# Reading an antibody interface with a bacterial sulfurtransferase

The target was a bacterial rhodanese-related sulfurtransferase, or possibly one domain of it. The site was a stretch of beta strands and adjoining loops, where hydrophobic side chains lay among acidic and polar ones.

Target sequence: MYLLAMVMKQITVDIFEWLQNWYKKQCDGDWEHLYGIKIENIDNPGWSVSVDLIDTALTNRAFEKIQYDHGDDNWLICQVKDNKFEGAGDSDKLVEILSMFKQWVDNS

Starting antibody Fv: VH: EVQLVESGAEVKKPGSSVKVSCKASGGNLKFLFVSWVRQAPGQGLEWMGRIFLHFDFARYAQKFQGRVTITADESTSTAYMELSSLRSEDTAVYYCARINKRGGGSVLDYWGQGTTVTVSS VL: QSALTQPASVSGSLGQSVTISCTGTSSEFANLDFVSWYQQHPGKAPNLMIYDTNRASGVSNRFSGSKSGNTASLTISGLQAEDEADYYCSSWLPKEGAVFGGGTKLTVL

Predicted structure:
Amino acid sequence: MYLLAMVMKQITVDIFEWLQNWYKKQCDGDWEHLYGIKIENIDNPGWSVSVDLIDTALTNRAFEKIQYDHGDDNWLICQVKDNKFEGAGDSDKLVEILSMFKQWVDNS
Amino acid sequence: EVQLVESGAEVKKPGSSVKVSCKASGGNLKFLFVSWVRQAPGQGLEWMGRIFLHFDFARYAQKFQGRVTITADESTSTAYMELSSLRSEDTAVYYCARINKRGGGSVLDYWGQGTTVTVSS
Amino acid sequence: QSALTQPASVSGSLGQSVTISCTGTSSEFANLDFVSWYQQHPGKAPNLMIYDTNRASGVSNRFSGSKSGNTASLTISGLQAEDEADYYCSSWLPKEGAVFGGGTKLTVL
């Protein structure tokens, strides 16, 4: 029990540290001047996440759209469109949106 | 400030479908949520559903589930409401309205001019 | 059923005050935490007047909103001929969306 919990904890990476490292890997002297990551609030309330994918390894990678709506306090939508990963959700969904981006990136 | 302009009046036969458009312009259109609300002659206001335009992501009132389809074209900032299997009871003015958060709750703060749909044989 | 009940009609003379009630009739509306009010003149779209107890932009200070328990009220003071219209209250449910009252016709005598 304790050993399994330690192994599972060591596999877990802080989502913001992961995102920071992913961003650094895209920086090549040109990409970071044109493109980036945008996280902002929606006036409904909620979160929006946009990640530019052009000139990254994710260009042209398929993403199966994820969406659900269980009311104004429990909804999420994630898609890839126009060379961007786009996620939006209610006020509790920021980490889940970023985790879906990470899972897609890590799943090759 | 946001403006909502709807398509023109329609006369339809029972059993057909109608599709009303609602074009948004002006103001801040980022993350726009639009409701559809109808009003039969001499009657009150009835919420039909709403859409998050950017994602083409709709929710429907239970009464209209299965008959209404709400869609969006983000490139033209236009929402659409399609009502199928029309009956005489669907004769109404159909409004689109922006959903906004004010004072901790949701409101419909900007309305289209309304589209009259008449269903008659 | 979630419902908001309004009187079918109210009337008042020029310069007087009237109050229009909006009463919740279900458990979801046992306490009206947020109610909005809309004015609709014949042949026109509804217009937002009050959200909770605040006036929408450009709305005269003759209009005021209040709430207590399962009832919200719209009060119009100093009645003018232009106030003759239909008035709707509304509140939102997270899964069901907007719920409107049946509407109140205000006649200015």

Every structure and outcome here is a computer prediction, with no experiment to confirm it. Numbering is sequential along each chain; antibody residues carry a VH or VL label, and unlabelled ones belong to the target.

In the starting design, VH F31, F33, F52, F55 and F57 covered a surface that included the target's I42, W75 and I77. Around it, VH K30 formed a salt bridge with E40, VH R50 with D69, and VH R59 with D69 and D72. Each mutant was compared with the parent sequence, meaning the best design up to that point.

## CDR-H1 and CDR-L3

The first mutant, VH F33I/VL P94L, was far less likely to bind, by the model. VH F33 in CDR-H1 had rested against N44 and W75, while VL P94 in CDR-L3 had shared a backbone hydrogen bond with D72. The mutant could not be placed reliably on the target. Losing either the flat ring or the proline's stiffness may have been responsible.

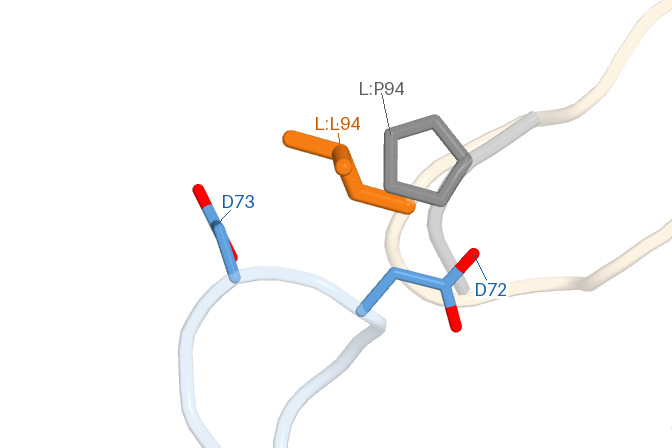
VL P94L near target D72 and D73, with the old side chain in gray, the new one in orange and target residues in blue. Here and below, any dashes link polar atoms that lie close in one sampled model; a bond that most other predictions lack is treated as absent in the text.

VL K95S lowered the predicted chance of binding. The lysine had leaned on H70, whereas serine made no lasting contact, and the neighbouring backbone bond from VL P94 to D72 disappeared too. The long side chain probably helped hold CDR-L3 against this edge of the site.

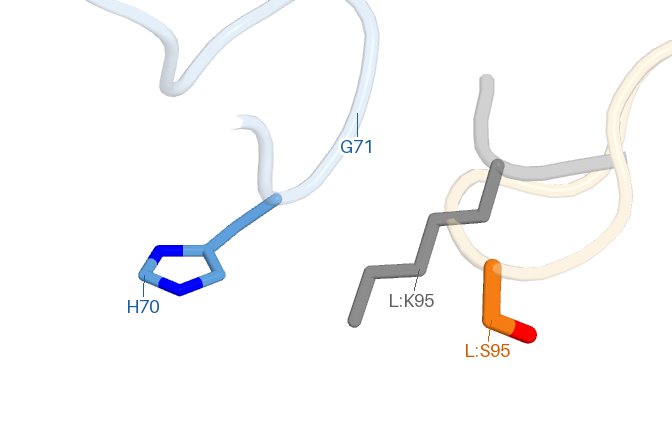
VL K95S with target H70 and G71.

## The rings around W75

With VH F57K, in CDR-H2, the model found binding much less likely. The phenylalanine had lain across Q67, D69, W75 and I77, and the lysine mutant had no dependable bound arrangement. A positive charge might seem suited to D69, but it apparently could not replace a ring over hydrophobic neighbours.

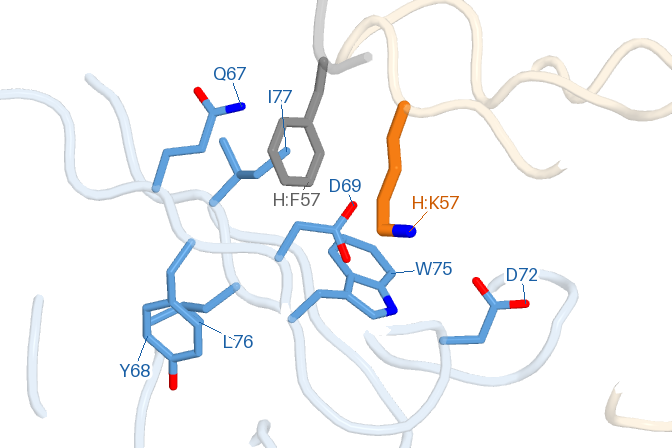
VH F57K among target residues including Q67, D69, W75 and I77.

VH F33Y also made predicted binding far less likely. Tyrosine kept the contact with N44 but lost W75, suggesting that the added hydroxyl shifted the ring out of a snug position. A new salt bridge elsewhere, from VH E74 to the target's K81, did not compensate.

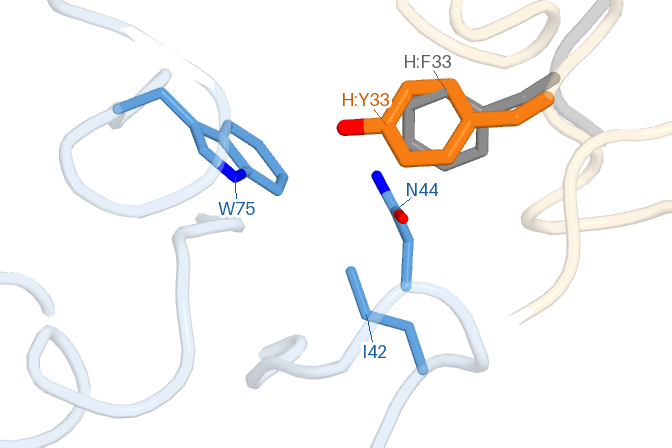
VH F33Y beside target I42, N44 and W75.

For the CDR-H2 pair VH F57Y/R59M, the modelled likelihood of binding fell sharply. One swap put a hydroxyl on the ring covering W75 and I77. The other removed an arginine that had touched G71 and paired with D69 and D72. The predicted complex was too uncertain to show new contacts, and this mutant alone could not divide the blame.

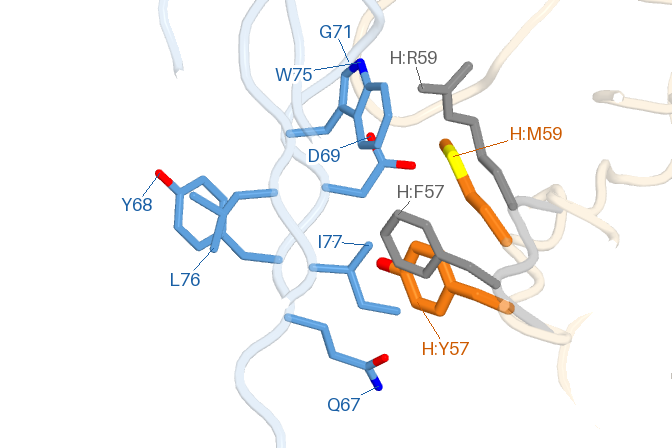
VH F57Y/R59M near target residues including D69, G71, W75 and I77.

VH F57L was less likely to bind, according to the model. Leucine still met W75 and I77 but no longer reached Q67 or D69. It seemed to offer the hydrophobic character of phenylalanine without its breadth, and the starting design remained the parent sequence.

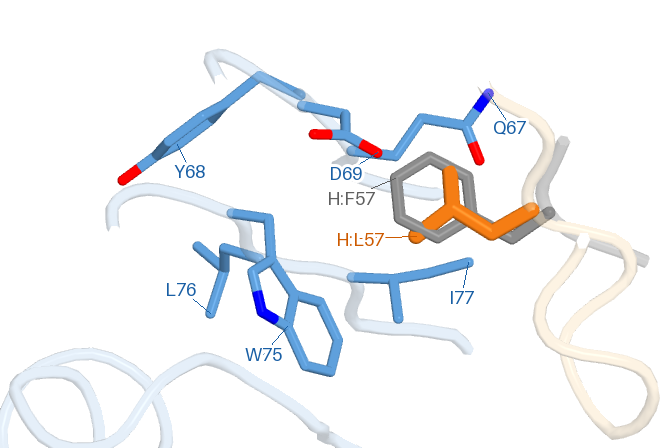
VH F57L facing target Q67 to D69 and W75 to I77.

## CDR-L3 and the D72 loop

VL E96T made binding more likely in the model and entered the parent sequence. Neither glutamate nor threonine touched the target consistently, but nearby VL W92 gained a hydrogen bond to D72. The benefit was presumably indirect: removing a negative charge may have eased the approach to an acidic loop, or let CDR-L3 settle differently.

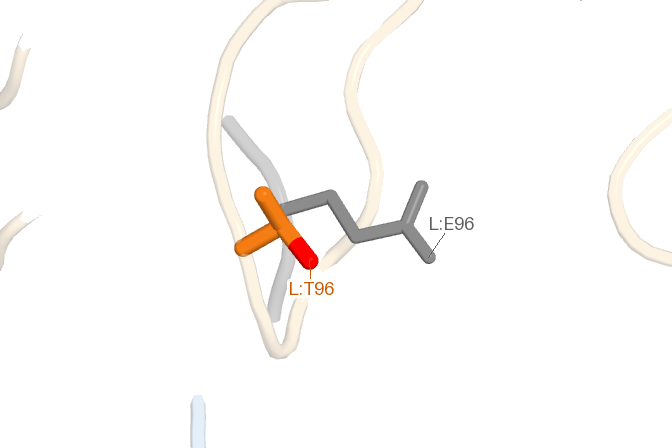
VL E96T, with no target residue close enough to be drawn.

## CDR-H2 across the strands

On this new parent sequence, VH F57Y alone was judged far less likely to bind by the model. Where phenylalanine had covered Q67, D69, W75 and I77, tyrosine left the antibody with no trustworthy placement. The hydroxyl was thus damaging even with VH R59 intact, perhaps because it lacked room or a hydrogen-bonding partner.

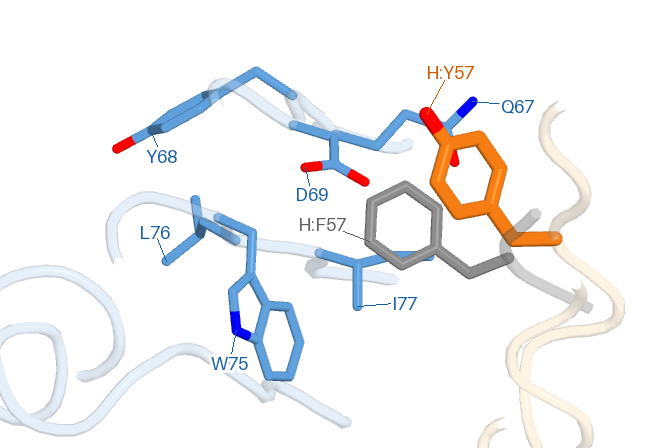
VH F57Y beside target residues including Q67, D69, W75 and I77.

VH F55W cut the predicted chance of binding steeply. Tryptophan retained the phenylalanine's contacts with I77, Q79, E86 and A88, and added G87. These contacts do not explain the loss, although the larger ring may have fitted only with strain.

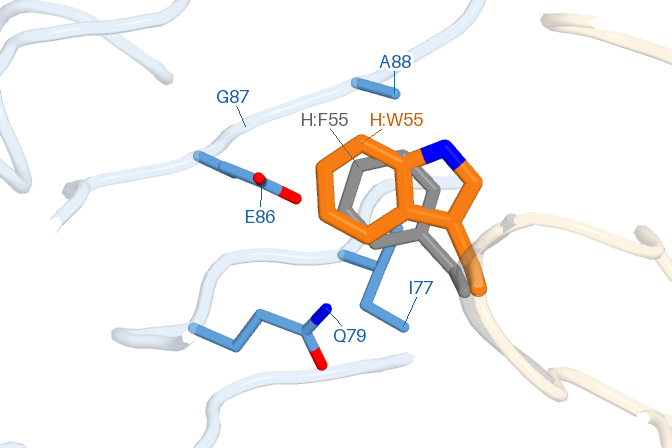
VH F55W with target I77, Q79, E86, G87 and A88.

Repeated alongside VL T96, VH F57K was again much less likely to bind in the model. With the ring gone from Q67, D69, W75 and I77, no credible complex emerged. The light-chain change evidently had not made a flexible, charged side chain acceptable here.

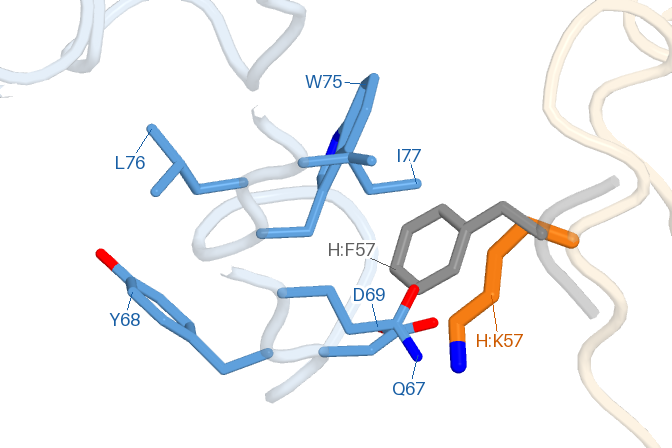
VH F57K facing target Q67 to D69 and W75 to I77.

The model rated VH R50Y less likely to bind. The salt bridge to D69 became a hydrogen bond, and D72 lost its links to VH R59 and VL W92. Meanwhile VH F52 moved from I42 to I77, VH F55 gained a backbone hydrogen bond to K65, and VH K101 met D72. This reshuffling suggested that the arginine's charge pairing helped position the surrounding loops.

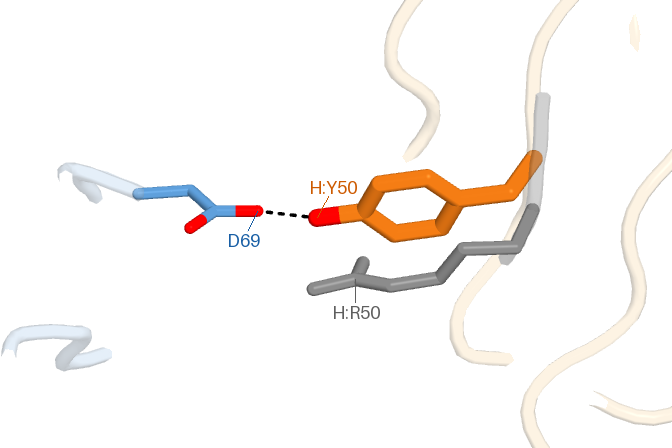
VH R50Y next to target D69.

VH F57L, retried on the parent sequence carrying VL T96, reduced the modelled likelihood of binding by a large margin. Of the phenylalanine's partners, leucine now only grazed Q67 and W75, and it missed D69 and I77. That poorer fit may explain why the same swap cost more than before.

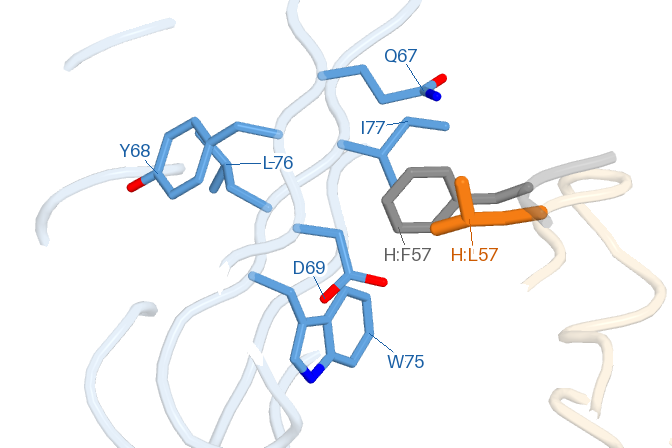
VH F57L among target residues including Q67, W75 and I77.

## Around the N44 loop

The double mutant VH R59H/K101S came out of the model far less likely to bind. In CDR-H3, VH K101 had touched only P45, while serine met D43 and P45 and formed hydrogen bonds with the backbones of D43 and N44. Histidine stayed against D69 but lacked the arginine's salt bridges to D69 and D72, although VH R50 picked up D72. The lost charge pairing may have outweighed the gains, but neither swap was tested alone.

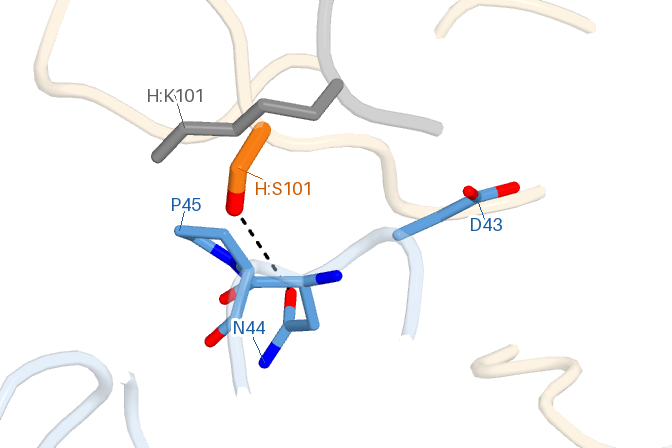
VH K101S beside target D43, N44 and P45.

VH G103A/S106Y, both in CDR-H3, raised the predicted likelihood of binding, and the pair was carried forward. Neither original residue had held a steady contact, nor did the alanine. Tyrosine, however, lay against N44 and D72 and hydrogen-bonded to both the side chain and backbone of N44, while VH F57 lost touch with D69. A large ring with a polar tip plausibly suited these polar loops, though alanine may also have helped by stiffening CDR-H3.

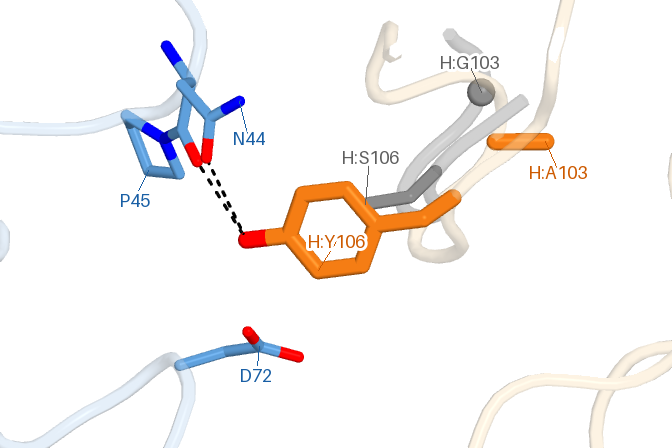
VH G103A/S106Y with target N44, P45 and D72.

Adding VH K101Y gave a mutant that the model found more likely to bind, and it became the parent sequence. The lysine had by then only brushed P45, whereas tyrosine settled against both N44 and P45. Aromatic rings often stack well on proline, which may have outweighed the loss of a contact between VH F52 and A88.

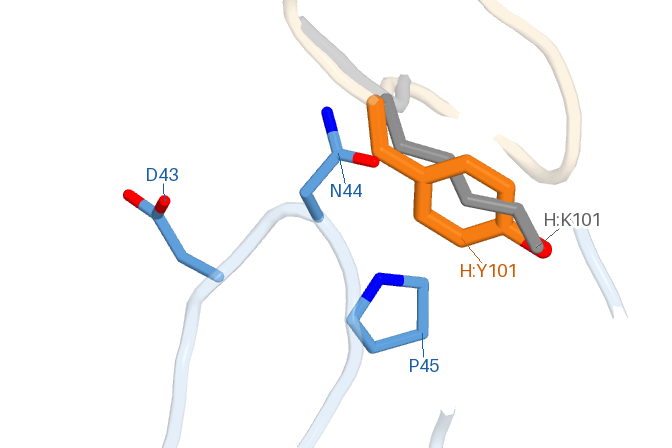
VH K101Y near target D43, N44 and P45.

With VH F33N, back in CDR-H1, predicted binding became far less likely. Asparagine hydrogen-bonded to N44 but gave up W75. Nearby rings shifted as well: VH F52 traded I42 for N44, and VH F55 left Q79 and E86 while gaining I42. As with tyrosine at this position, keeping N44 did not appear to make up for losing W75.

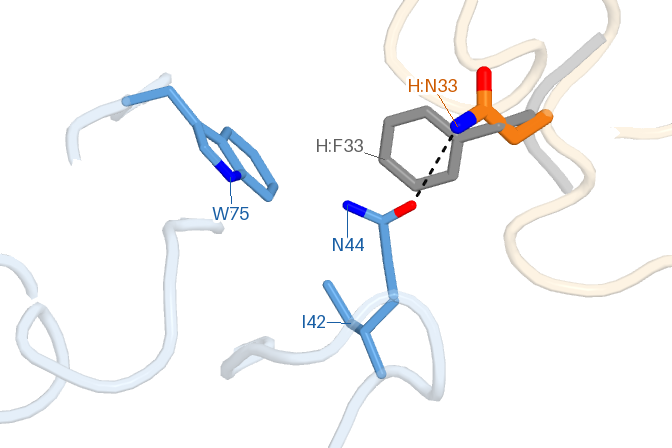
VH F33N with target I42, N44 and W75.

## What this target wants from a binder

The best design of the series combined VH K101Y/G103A/S106Y with VL E96T. By the model, it was far more likely to bind than the start, and its interface was predicted with confidence.

Final sequence: VH: EVQLVESGAEVKKPGSSVKVSCKASGGNLKFLFVSWVRQAPGQGLEWMGRIFLHFDFARYAQKFQGRVTITADESTSTAYMELSSLRSEDTAVYYCARINYRAGGYVLDYWGQGTTVTVSS VL: QSALTQPASVSGSLGQSVTISCTGTSSEFANLDFVSWYQQHPGKAPNLMIYDTNRASGVSNRFSGSKSGNTASLTISGLQAEDEADYYCSSWLPKTGAVFGGGTKLTVL

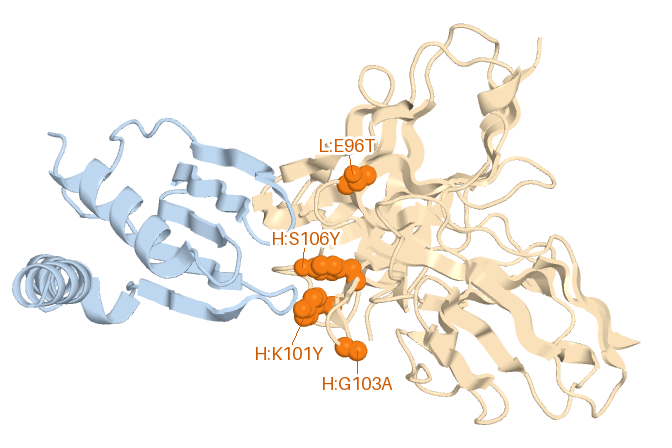
The whole final complex, with the target in pale blue, the binder in pale orange and side chains that differ from the start as orange spheres.

The predictions favored phenylalanine at VH 33, 55 and 57, covering the surface around W75 and I77, with the untested VH F31 and F52 against I42. Beside this core, they favored arginines at VH 50 and 59 facing the acidic D69 and D72, although VH 59 was never changed alone. In CDR-L3, lysine was preferred to serine at VL 95 and neutral threonine to glutamate at VL 96, with VL W92 and P94 hydrogen-bonding to D72. Along the N44 loop, the model favored tyrosine at VH 101, and tyrosine at VH 106 together with alanine at VH 103.

The predictions argued against giving up those arginines and, most consistently, against altering the tested phenylalanines. Every replacement tried for those rings, whether smaller, larger, charged or just one hydroxyl different, gave a mutant less likely to bind in the model.